Designing a nanobody against ribosomal protein eL31

The target is large ribosomal subunit protein eL31 from a Candidatus Aenigmatarchaeota archaeon.

Target sequence: MTTKEIVYTIPLRKAKKKERNKRANAAIKIVREFLQRHMKVDKVKIDNKINEFIWERGMHKIPSKVKVKAIKNENIADTTLFED

Starting nanobody, numbered sequentially along the chain: QVQLQESGGGLVQAGGSLRLSCAVSGSIFRSLDVDWYRQAPGKQRELVASLPTDGIAAYADSVKGRFTITRDNAKNTVYLQMNSLKPEDTAVYYCHAELADASRGGNAPDYWGQGTQVTVSS

All structures and binding effects discussed here are computed predictions rather than measurements.

1. Does Ala58→Val turn the nanobody into a better or a worse binder? A worse one, by prediction. Ala58 lies in CDR2, where its methyl group rests against Ile6 and Tyr8 on a strand of the target. With valine there, the complex has no reliable predicted arrangement, so we have no new contacts to inspect. Valine adds two methyl groups close to the backbone, and a reasonable inference is that the space against this strand is too tight for them. The starting design remains the baseline.

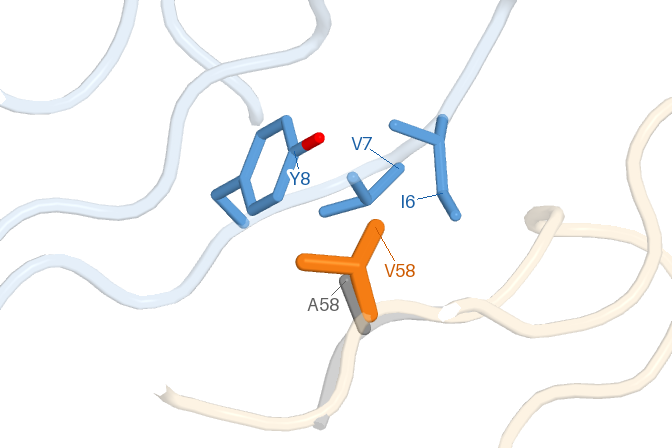
Ala58→Val overlaid on the baseline's pose near target Ile6, Val7 and Tyr8, with the old side chain gray, the new one orange and target residues blue. Here and below, any dashes link polar atoms that lie close in one sampled model; the text follows the consensus of the predictions, so the two can differ.

2. Would Ile56→Ser count as an affinity-maturing substitution? No, it is predicted to erode affinity severely. Ile56, also in CDR2, lies against the target's Pro11 and the ring of Phe34, which projects from a helix. Both offer nonpolar surface that a hydrocarbon side chain can shield from water. Serine is short and polar, and probably leaves that surface uncovered. The variant cannot be placed on the target with confidence, and isoleucine stays.

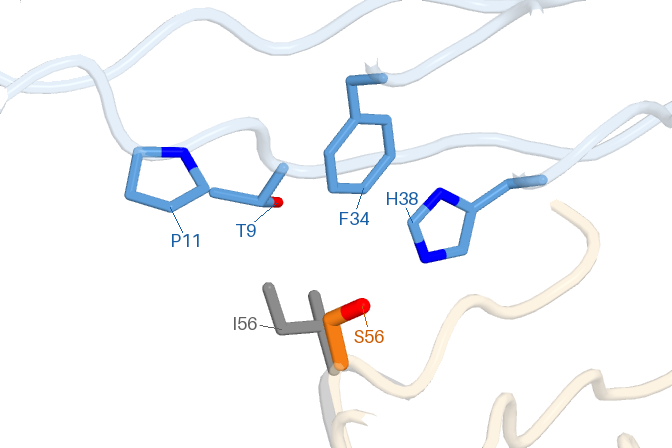
Ile56→Ser overlaid on the baseline's pose, with target Thr9, Pro11, Phe34 and His38.

3. Would the Ile56→Leu variant bind more weakly than the baseline, or more strongly? More strongly, the prediction says. Leucine touches the same target residues as isoleucine, Pro11 and Phe34, so the gain does not come from a new partner. The two side chains are isomers of similar hydrophobicity, but leucine branches one carbon farther from the backbone. That shape may settle better against the two rings, although the contacts alone cannot show it. The Leu56 design becomes the baseline.

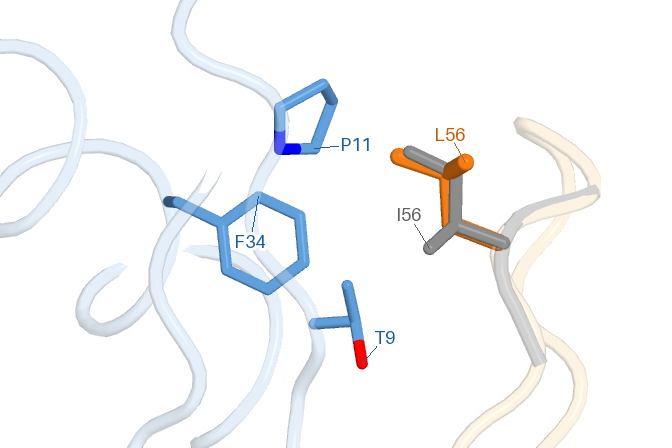
Ile56→Leu beside target Thr9, Pro11 and Phe34.

4. Suppose Ala58→Val is introduced into this new baseline: is binding predicted to drop? Yes, and steeply. Alanine still sits against the target's Ile6 and Tyr8, and valine again leaves the complex without a dependable pose. The leucine two positions away evidently does nothing to accommodate it. The binder's next residue, Tyr59, is hydrogen-bonded backbone to backbone with the target's Val7, so extra bulk at 58 could pry apart chains that need to lie close. We keep alanine.

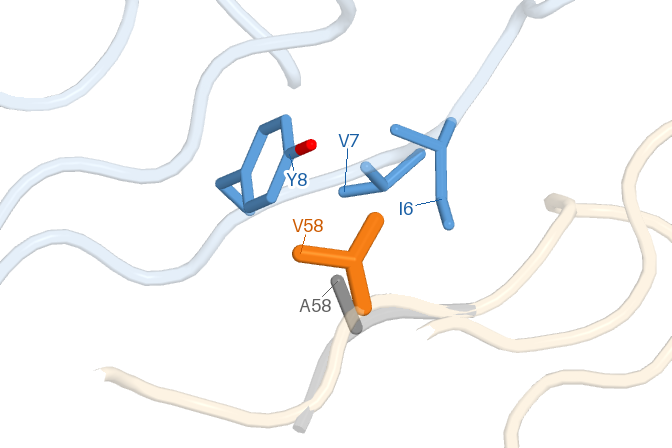
Ala58→Val overlaid on the pose of the Leu56 baseline, with target Ile6, Val7 and Tyr8.

5. Does the Asp101→Gly variant show enhanced affinity over the baseline? No, its predicted affinity is greatly diminished. Asp101 is in CDR3 and has no persistent contact with the target, yet the glycine variant yields no trustworthy model of the complex. The contacts do not explain this. One possibility is that aspartate helps shape the loop, whose Arg104 and Gly105 do reach the target, and that glycine gives it too much freedom. Asp101 is retained.

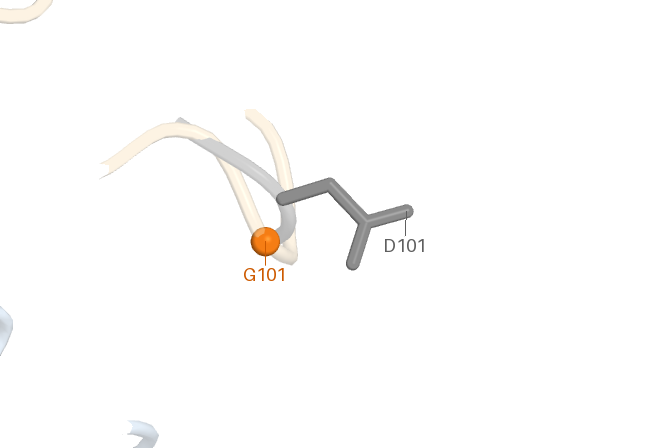
Asp101→Gly overlaid on the baseline's pose, with no target residue near enough to be drawn.

6. How would you characterise the binding outcome of Ala102→Gly? Predicted binding is essentially unchanged. Neither alanine nor glycine at this CDR3 position holds a lasting contact with the target, so losing the methyl group removes no evident interaction. Notice that the same replacement is costly one residue earlier. Two neighbours can both be out of contact and still differ greatly in what they tolerate. With nothing gained, the baseline keeps Ala102.

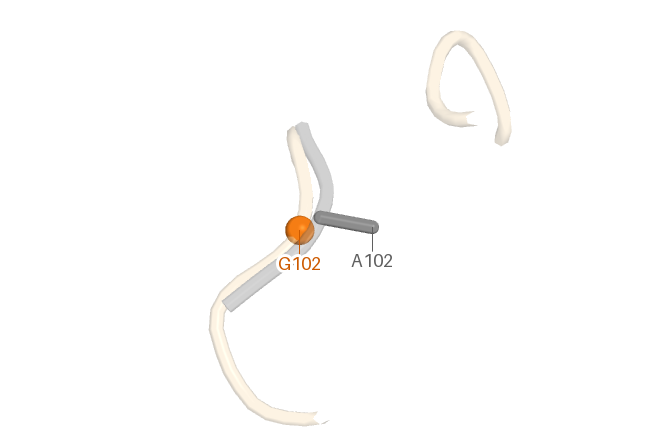
Ala102→Gly, with no target residue within drawing range.

7. Can you judge whether Tyr59→Ile makes a better or a worse binder? The model points to a much worse one. Tyr59 in CDR2 pairs its backbone with that of Val7 on the target's strand, and no convincing pose emerges once it is replaced. Isoleucine has the same backbone groups available, so that hydrogen bond alone does not account for the result. The aromatic ring may support the local structure of the nanobody, holding this stretch in position to meet the strand. Tyrosine stays.

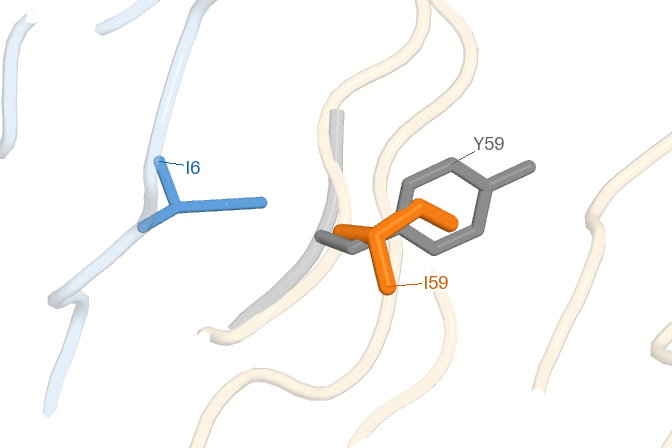
Tyr59→Ile overlaid on the baseline's pose, with target Ile6.

8. Is Asp54→Trp a substitution that matures affinity? No, the computed affinity falls sharply. Asp54 in CDR2 forms a hydrogen bond with His38 on the target's helix, and its small carboxylate is a natural partner for an imidazole ring. Tryptophan cannot accept a hydrogen bond in the same way, has no negative charge and is far larger. Its variant gives no reliable pose, so we cannot separate the loss of the polar interaction from possible crowding. The baseline keeps aspartate.

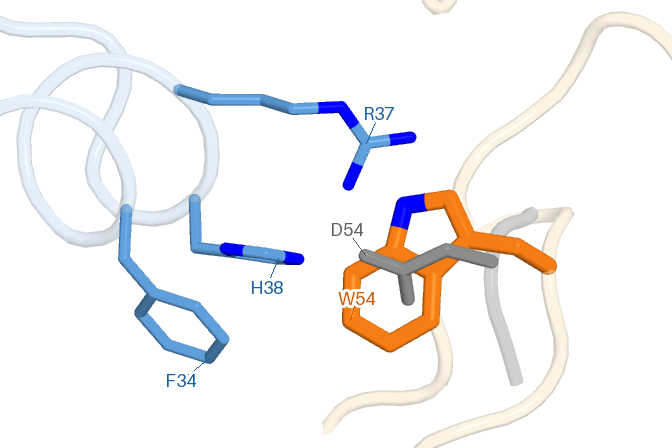
Asp54→Trp overlaid on the baseline's pose, with target Phe34, Arg37 and His38.

9. Should we expect the Pro52→Phe variant to bind more weakly or more strongly than the baseline? More strongly, most likely. Proline at this CDR2 position touches only the target's His38. Phenylalanine keeps that contact and also reaches Tyr8, spanning the helix and the strand. The binder's Leu56 now meets Tyr8 and His38 too, which suggests that a compact cluster of rings and hydrocarbon has formed. In CDR3, Gly105 gives up its backbone hydrogen bond to the target's Lys40, but the added packing appears to outweigh that loss. The design with Phe52 and Leu56 becomes the baseline.

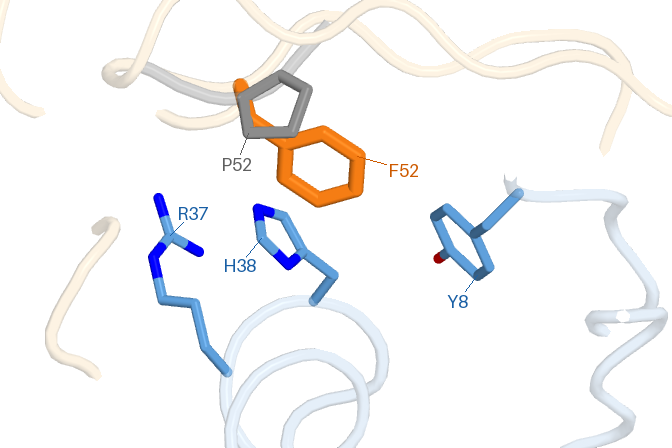
Pro52→Phe with target Tyr8, Arg37 and His38.

10. Assume Ala58→Val is made with Phe52 in place: does predicted binding drop? Yes, by a large margin. Alanine's contacts with the target's Ile6 and Tyr8 again give way to a complex that cannot be modelled with assurance. Valine has now fared poorly in three backgrounds, which suggests that the constraint belongs to position 58 itself. More hydrophobic surface is of little use if there is no room for it. The baseline is unchanged.

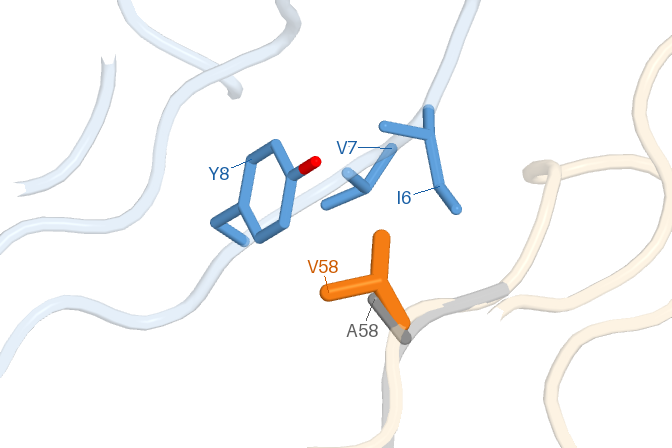
Ala58→Val overlaid on the pose of the Phe52 baseline, with target Ile6, Val7 and Tyr8.

11. Does Asp101→Gly enhance affinity in the Phe52 baseline? No, predicted affinity is diminished, though less drastically than in step 5. This time there is a pose to examine. Aspartate has no regular partner on the target, and glycine merely grazes the target's Lys40. Farther along CDR3, however, the binder's Arg104 loses its packing against the target's Gln36 and Lys40. This supports the inference that Asp101 acts indirectly, by keeping the loop in a shape that presents the arginine. Aspartate stays.

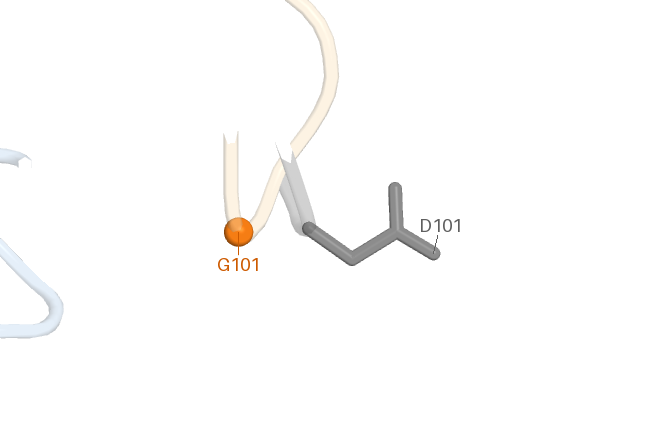
Asp101→Gly in the Phe52 baseline, with no target residue close enough to appear.

12. What is the binding outcome of Gly105→Ser? Binding is computed to be about the same. Gly105 in CDR3 uses its backbone to form a hydrogen bond with Asn75, in a loop of the target, whereas serine only brushes that residue. Since the bond disappears at little cost, it is probably a minor part of the interface. The new hydroxyl group finds no firm partner of its own, and the baseline keeps glycine.

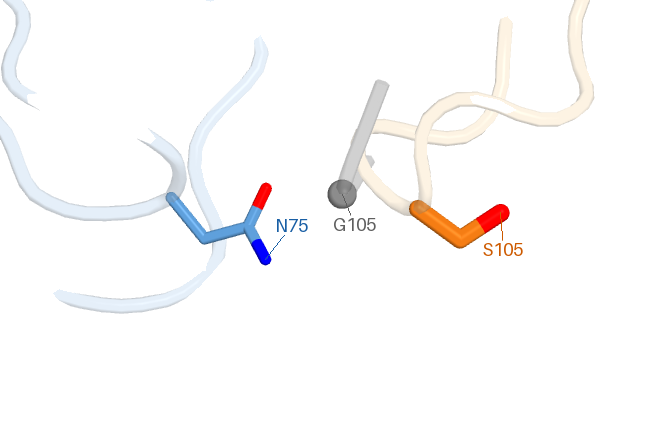
Gly105→Ser beside target Asn75.

13. Would you call the Ser50→Arg variant a better or a worse binder? It is predicted to be far worse. Ser50 in CDR2 makes only slight contact with the target's Ile6, and the arginine variant has no credible pose. A light contact need not mean that there is space to fill. Arginine would bring a long, positively charged side chain up to a hydrophobic residue, where it probably neither fits nor finds a compensating charge. Serine is kept.

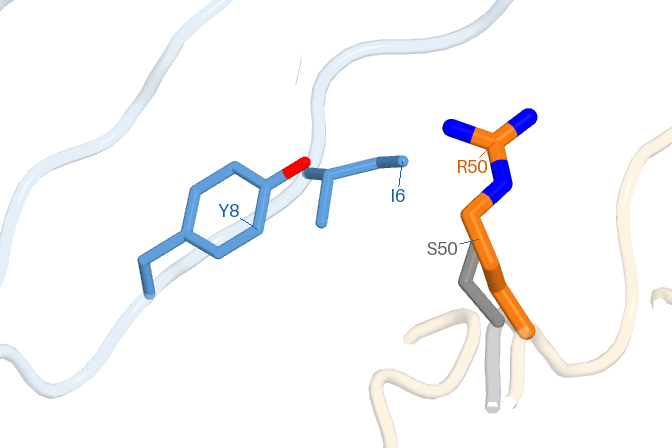
Ser50→Arg with target Ile6 and Tyr8.

14. Would Phe52→Ile be considered affinity-maturing? No, it is expected to erode affinity heavily. Phenylalanine lies against the target's Tyr8 and His38, while isoleucine leaves the placement of the nanobody uncertain. Both are hydrophobic, so that property alone is not enough. A flat ring probably has the reach and shape to meet both target rings, and a side chain branched next to the backbone may fit awkwardly. Even the original proline, compact as it is, supports a pose. Phe52 remains in the baseline.

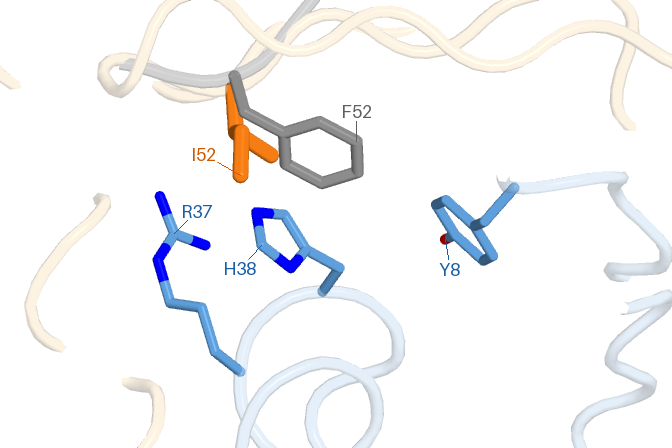
Phe52→Ile overlaid on the baseline's pose, with target Tyr8, Arg37 and His38.

15. Would the Tyr59→Pro variant bind more weakly or more strongly than the baseline? Much more weakly, according to the prediction. Tyrosine's backbone is bonded to the target's Val7, and with proline no well-defined complex is obtained. Proline lacks an amide hydrogen and restricts the chain, making it poorly suited to strand pairing. But isoleucine has neither handicap and also fares badly here, so the loss of the tyrosine side chain may be the shared cause. We retain Tyr59.

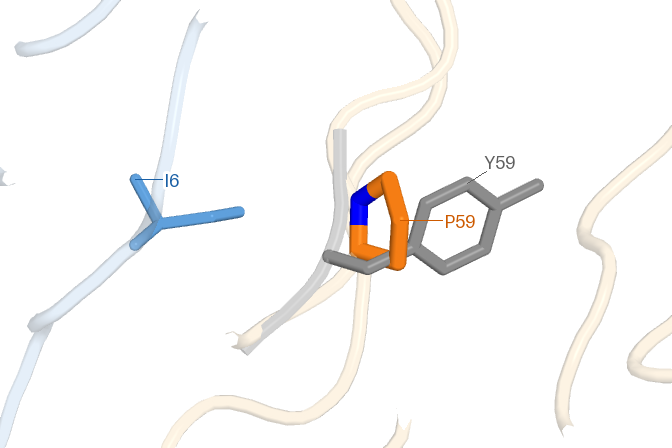
Tyr59→Pro overlaid on the baseline's pose, with target Ile6.

16. If Ala58→Gly is introduced, is binding predicted to drop? Yes, it drops a long way. Glycine removes the methyl group that contacts the target's Ile6 and Tyr8, and the resulting pose is too uncertain to interpret. It may leave a gap and also loosen the backbone next to Tyr59. Taken with the valine results, this suggests a closely sized space, in which valine is too much and glycine too little. Alanine stays.

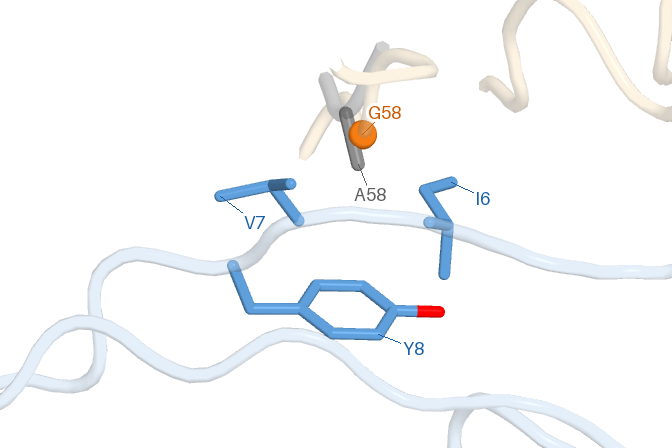
Ala58→Gly with target Ile6, Val7 and Tyr8.

The best design overall is that of step 9, carrying Pro52→Phe + Ile56→Leu. It is predicted to bind far better than the starting nanobody, although its modelled interface is only moderately confident.

Final sequence: QVQLQESGGGLVQAGGSLRLSCAVSGSIFRSLDVDWYRQAPGKQRELVASLFTDGLAAYADSVKGRFTITRDNAKNTVYLQMNSLKPEDTAVYYCHAELADASRGGNAPDYWGQGTQVTVSS

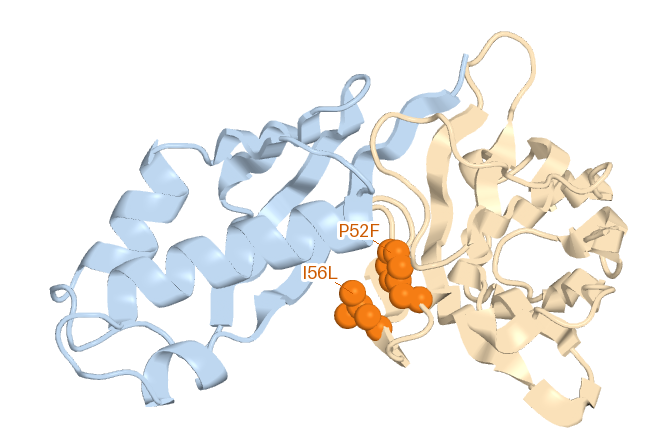
The whole final complex, with the target pale blue, the binder pale orange and the side chains that differ from the start shown as orange spheres.

What, then, does this target want from a binder? The predictions favor a closely fitted CDR2 across its strand and helix. That means an aromatic ring at binder position 52 against the target's Tyr8 and His38, and leucine at 56 against Tyr8, Phe34 and His38. They also favor alanine at 58 against Ile6 and Tyr8, tyrosine at 59 with its backbone paired to Val7, a small residue at 50, and aspartate at 54 as a polar partner for His38.

Around this core, the binder's Asp33 forms salt bridges with the target's Arg37 and Lys40, Thr53 hydrogen-bonds to Arg37, and framework residues Arg45 and Leu47 pair their backbones with the target's N-terminal segment. Arg104 lies across the target's Gln36, Lys40, Val41 and Asp42. None of these binder residues is varied here, so their importance is inferred from the model alone. In CDR3 the predictions favor keeping Asp101, while the small substitutions at 102 and 105 make little difference.

What they discourage is a long charged residue at 50, isoleucine at 52, a bulky ring at 54, a small polar residue at 56, a larger or smaller side chain at 58, loss of the tyrosine at 59, and glycine at 101.